# Substitutions in a nanobody designed against HypA

The target is the hydrogenase maturation nickel metallochaperone HypA, from the Parcubacteria group.

Target sequence, possibly one domain of the protein: MHDIHVANKVYKLVLEYAQKTGLKIVKKVEIDLGSITEHGANISAENLEFNLKMLGRDFFPDDVQINISKVTGSDWKLVSISGD

Starting nanobody, numbered sequentially along its chain: QVKLEESGGGSVQTGGSLRLTCAASGRTSSLKMMGWFRQAPGKEREFVSGIHLVIGRTGYADSVKGRFTISRDNAKNTVDLQMNSLKPEDTAIYYCAADPGLSGSWKESNFDYWGQGTQVTVSS

All structures and binding effects described here come from computational prediction, and none has been measured.

## Round 1: V54W and S103L

Substituting V54W in the binder's CDR2 loop and S103L in CDR3 ranks far lower than the starting design. Val54 originally rests against the target's Tyr17, while Ser103 hydrogen-bonds to the target's Asp75 and Trp76 backbone. Tryptophan adds bulk and leucine removes a hydroxyl, but the variant cannot be placed reliably, so the cause is uncertain. The starting design remains the running best.

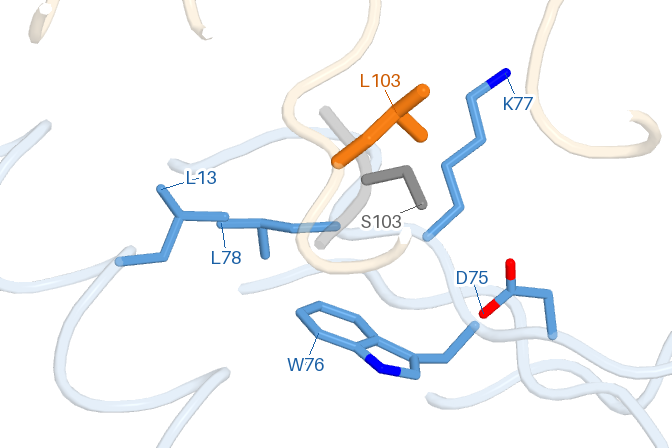
S103L near the target's Asp75, Trp76 and Lys77, with the old side chain gray, the new one orange and target residues blue. The close-ups each come from a single predicted structure, whose polar contacts are dashed; the text goes by what most predictions agree on, which may be fewer bonds.

## Round 2: G101A and L102F

The CDR3 pair G101A and L102F is expected to help greatly and becomes the running best. Ala101 presses against the target's Lys77, which glycine only grazed. Phe102 keeps leucine's contacts with the target's Leu13 and Leu78, including a backbone hydrogen bond to Leu78, and also reaches Tyr17. The ring plausibly fills the space between the target's helix and strand better, though the credit is shared.

Nearby, Ser103 loses its hydrogen bonds, while the backbones of Gly104 and Ser105 gain bonds to the target's Trp76 and Asp75, respectively.

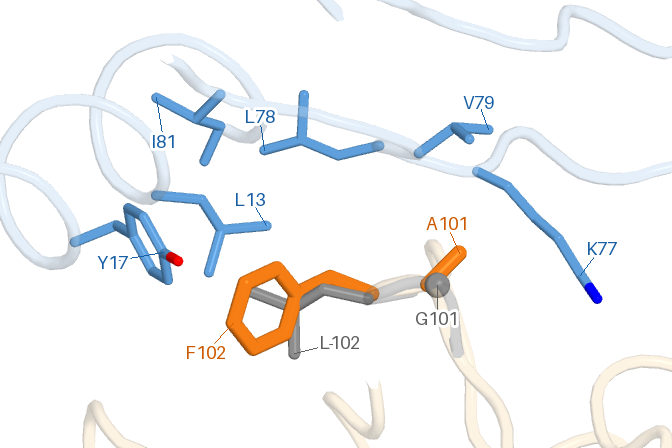
L102F and G101A with the target's Leu13, Tyr17, Lys77 and Leu78.

## Round 3: S103T

On its own, S103T ranks lower than the running best and is dropped. Ser103 now only brushes the target's Trp76 and Lys77, whereas threonine, with its extra methyl group, leans on Lys77. That added contact does not explain the decline.

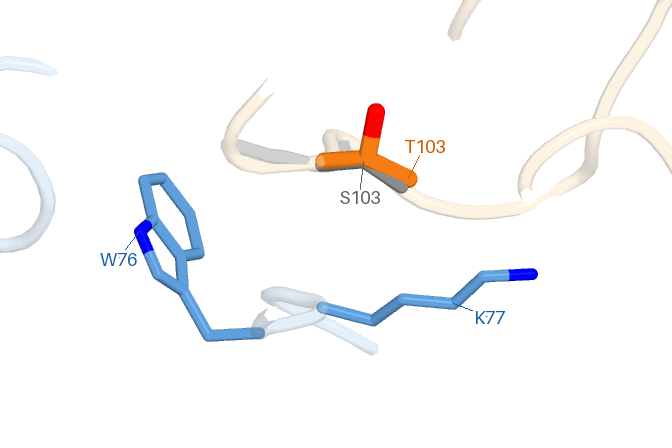
S103T beside the target's Trp76 and Lys77.

## Round 4: V54D, P100D, A101Y and F102I

Together, V54D, P100D, A101Y and F102I are expected to hurt badly. Asp54 adds a hydrogen bond to the target's Tyr17, and Tyr101 extends from Lys77 to Val79. However, Asp100 finds no stable partner, Ile102 loses the side-chain contact with the target's Leu78, and the binder's Asn110 lets go of Lys77. Poorer packing along the strand may outweigh the gains, and replacing proline may loosen the loop.

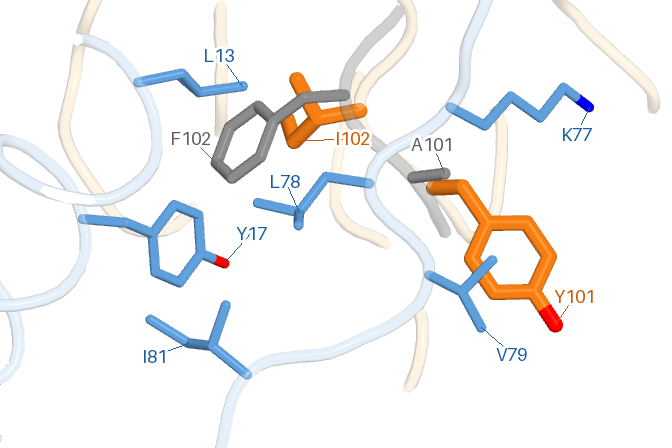
F102I and A101Y with the target's Leu13, Tyr17, Lys77, Leu78 and Val79.

## Round 5: V54M and S105H

The variant carrying V54M and S105H ranks far lower. Met54 gives up valine's contact with the target's Tyr17 and merely skims Lys20. His105 preserves serine's hydrogen bonds to the target's Asp75 and adds some packing there. The lost Tyr17 contact is the more visible suspect, although neither substitution is tested alone.

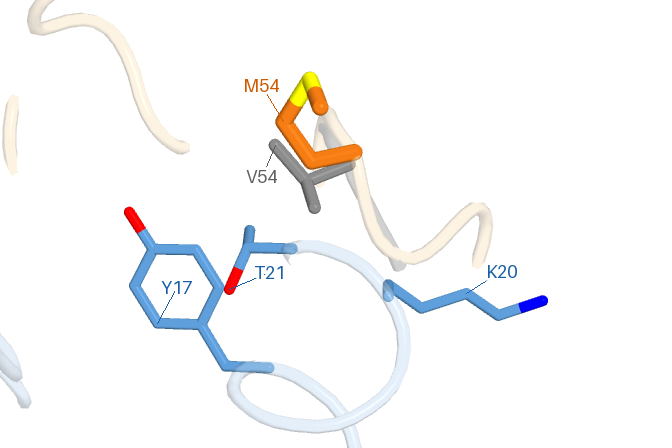
V54M near the target's Tyr17, Lys20 and Thr21.

## Round 6: N110Y

A large drop in rank follows N110Y, in CDR3. Asn110 hydrogen-bonds to the target's Asp75 and holds Lys77 through both packing and a backbone hydrogen bond. The tyrosine variant has no dependable binding geometry, but one can infer that a large ring suits this polar spot less well than a compact amide.

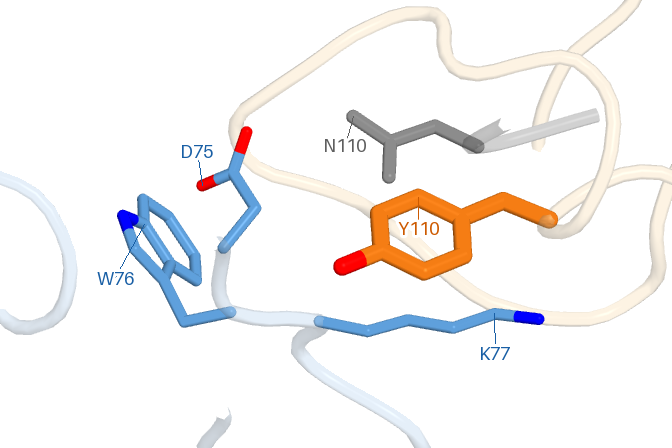
N110Y beside the target's Asp75, Trp76 and Lys77.

## Round 7: S103E

S103E is expected to hurt severely, and it yields no trustworthy model of the complex. The serine has little contact to lose with the target's Trp76 and Lys77, so the trouble probably lies in what glutamate adds. Its length or charge may be awkward here, even with a positive lysine nearby.

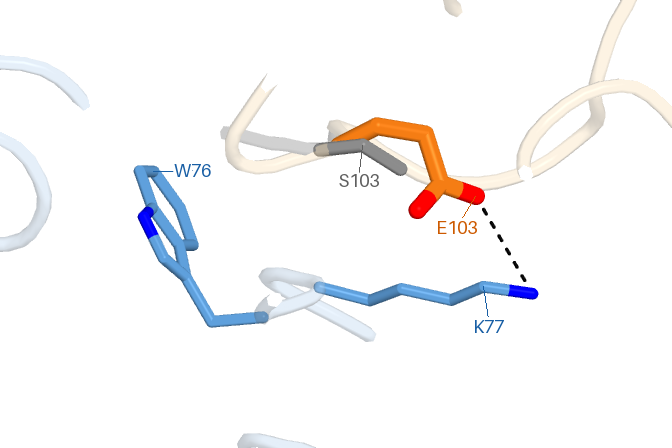
S103E near the target's Trp76 and Lys77.

## Round 8: I55Y, R57H, S105Y and N110D

Combining I55Y and R57H in CDR2 with S105Y and N110D in CDR3 ranks far lower. In the running best, Ile55 lies against the target's Glu16 and Tyr17, Arg57 is only loosely engaged, and Ser105 and Asn110 hydrogen-bond to Asp75. Asp110 could repel that acidic target residue, but the variant's placement is too uncertain to assign blame.

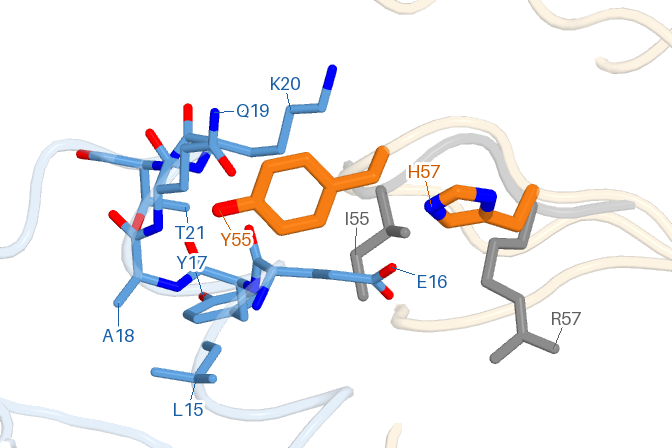
I55Y and R57H near the target's Glu16 and Tyr17, with the variant laid onto the earlier design's pose.

## Round 9: H52S, F102V, S103R and G104S

The set H52S, F102V, S103R and G104S is expected to hurt greatly, leaving the binding mode unresolved. His52, in CDR2, and Ser103 contribute little contact beforehand. Valine is probably too short to span the target's Leu13, Tyr17 and Leu78 as Phe102 does, and Ser104 might disturb glycine's backbone bond to Trp76.

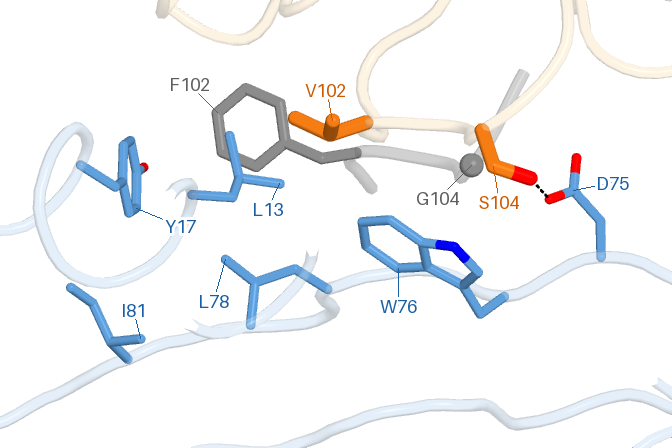
F102V and G104S with the target's Leu13, Tyr17, Trp76 and Leu78.

## Round 10: K32R and I55T

With K32R in CDR1 and I55T in CDR2, the design ranks far lower. Arg32 trades lysine's packing against the target's Tyr17 for a hydrogen bond. Thr55 still meets the target's Glu16 but loses Tyr17. Both substitutions take packing away from the same ring, suggesting that it benefits more from nonpolar cover than from a polar partner.

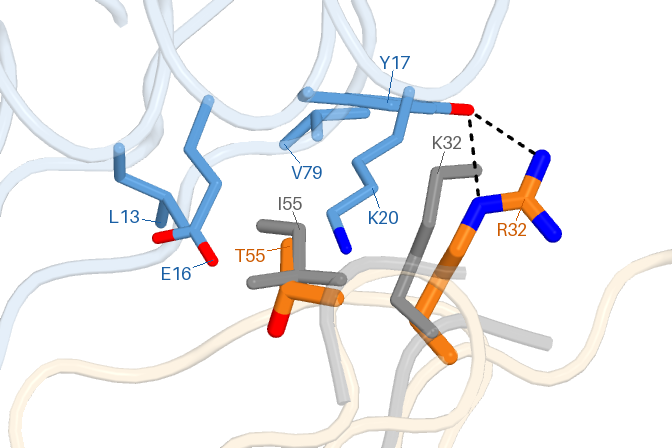
I55T and K32R with the target's Glu16, Tyr17 and Val79.

## Round 11: D99E, A101Y, F102L and G104A

Made together in CDR3, D99E, A101Y, F102L and G104A rank far lower. They alter a stretch that follows the target's strand: Asp99 forms a salt bridge with Lys77, Ala101 rests on that lysine, Phe102 meets Leu78 and Gly104 bonds to the Trp76 backbone. No credible pose emerges, so the result says little about any individual substitution.

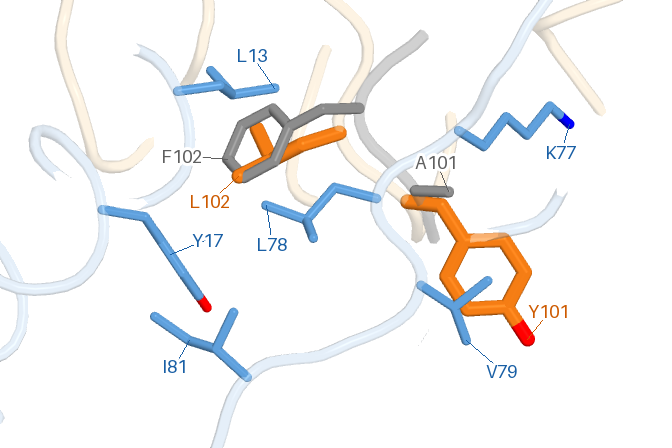
F102L and A101Y near the target's Leu13, Tyr17, Lys77 and Leu78.

## Round 12: D99E

By itself, D99E is expected to help, and it joins G101A and L102F in the running best. Glu99 makes the same salt bridge to the target's Lys77 as aspartate. Its extra methylene may allow a more comfortable geometry, though the contacts show no difference. Round 11 illustrates how a useful substitution can be hidden by its companions.

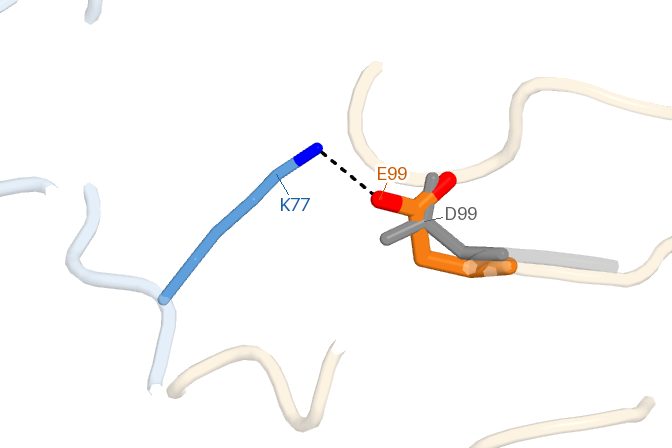
D99E beside the target's Lys77.

## Round 13: F102Y and G104D

Adding F102Y and G104D ranks far lower than the running best. Tyr102 retains the target's Leu13, Tyr17 and the backbone bond to Leu78, but loses its packing against Leu78. Asp104 gains a salt bridge to the target's Lys9 and contact with Trp76, at the price of glycine's backbone bonds to Asp75 and Trp76. Ser103 regains its bond to the Trp76 backbone, while Ser105 loses its backbone bond to Asp75. The losses apparently outweigh the new charge pair.

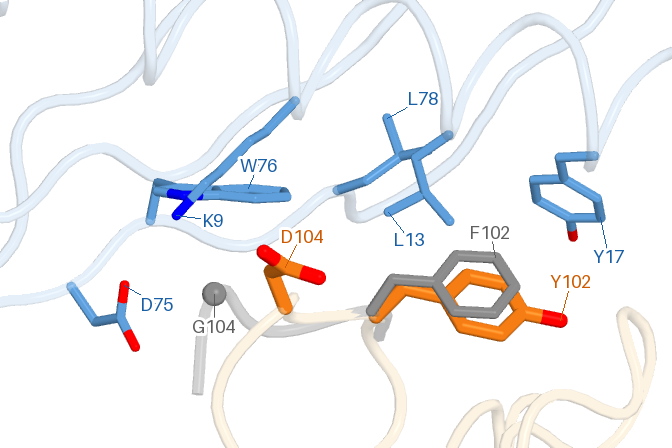
F102Y and G104D with the target's Lys9, Leu13, Tyr17, Trp76 and Leu78.

## Round 14: H52F, F102Y, S103T and G104D

The combination of H52F, F102Y, S103T and G104D ranks higher, and all of it is carried forward. Phe52 settles against the target's Leu13, which histidine hardly reached. Tyr102 leaves Leu13 and sits against Tyr17, Leu78 and Ile81, keeping its backbone bond. Thr103 hydrogen-bonds to the target's Trp76 backbone, and Asp104 again meets Lys9 and Trp76. Ser105 and Asn110 release the target's Asp75, which now forms a salt bridge with the binder's Lys107. Lys32 bonds to the target's Val79 backbone.

Only H52F and S103T separate this variant from round 13. Perhaps Phe52 covers Leu13 and frees Tyr102 to shift toward Ile81. Thr103 may contribute too, despite ranking lower alone.

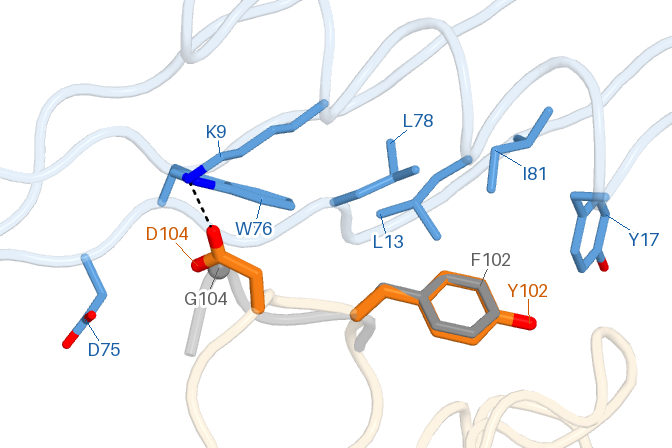
F102Y and G104D with the target's Lys9, Tyr17, Trp76, Leu78 and Ile81.

## Round 15: V54A and S105D

V54A with S105D is expected to hurt considerably, and the complex cannot be modelled with confidence. Alanine shortens the side chain that rests on the target's Tyr17. Ser105 now makes only glancing contact with the target's Asp75, but aspartate would bring like charges close together. Either effect could matter.

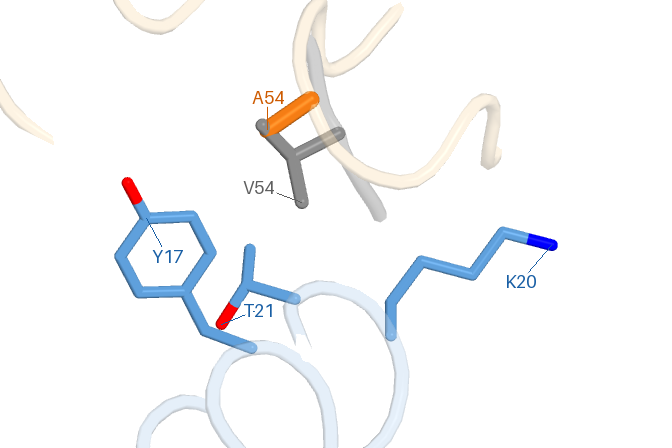
V54A near the target's Tyr17, Lys20 and Thr21.

## Round 16: K32E, R57W, D104P and D112L

The design ranks far lower with K32E, R57W, D104P and D112L. These remove the side chains that bond to the target's Val79 backbone (Lys32) and form salt bridges with its Glu16 (Arg57) and Lys9 (Asp104). Asp112, in CDR3, scarcely reaches the target's Lys77. Lost polar pairing is a reasonable explanation, but there is no reliable pose to confirm it.

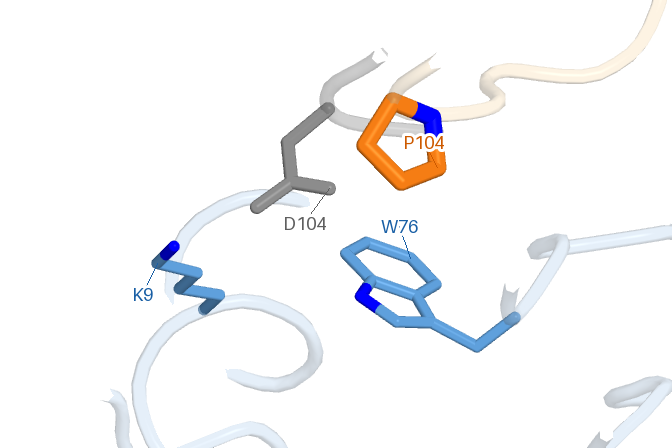
D104P near the target's Lys9 and Trp76.

## Round 17: F52I and S105Y

Introducing F52I and S105Y is expected to hurt greatly, with no convincing placement on the target. Isoleucine may not reach the target's Leu13 as Phe52 does, and tyrosine may crowd the space beside Asp75 that Ser105 lightly occupies. The two effects cannot be separated.

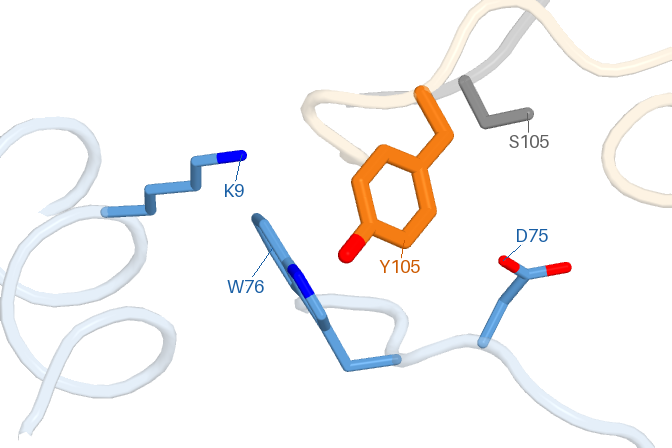
S105Y near the target's Lys9, Asp75 and Trp76.

## What HypA wants from a binder

The overall best design comes from round 14 and carries H52F, D99E, G101A, L102Y, S103T and G104D relative to the start. It ranks far higher than the starting nanobody, and its interface is predicted with confidence.

Final sequence: QVKLEESGGGSVQTGGSLRLTCAASGRTSSLKMMGWFRQAPGKEREFVSGIFLVIGRTGYADSVKGRFTISRDNAKNTVDLQMNSLKPEDTAIYYCAAEPAYTDSWKESNFDYWGQGTQVTVSS

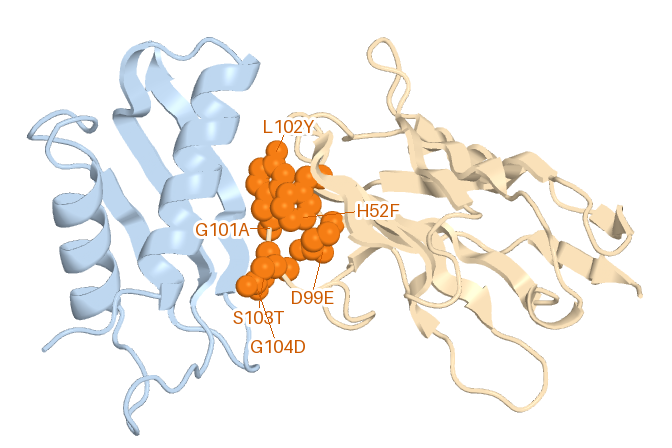
The final complex, with the target pale blue, the binder pale orange and side chains that differ from the start as orange spheres.

The predictions favor nonpolar cover for the target's Leu13, Tyr17, Leu78 and Ile81. An aromatic ring at binder position 102 lies between helix and strand, with its backbone bonded to Leu78. Phe52 covers Leu13, while the branched Val54 and Ile55 rest on Tyr17.

Along the target's strand, they favor compact binder residues: Ala101 against Lys77 and Val79, Thr103 bonded to the Trp76 backbone, and Asn110 at Lys77. Lys32 adds a bond to the Val79 backbone. Around this core, the favored charges are complementary, with the binder's Glu99 and Asp104 meeting the target's Lys77 and Lys9, and its Arg57 and Lys107 meeting Glu16 and Asp75. Tyr102, Thr103 and Asp104 are supported only in combination with Phe52.

The predictions argue against glutamate at binder position 103 and tyrosine at 110. Less directly, because the substitutions come in groups, they disfavor uncovering the target's Tyr17, shrinking the ring at 102, and placing bulky or acidic side chains at 105.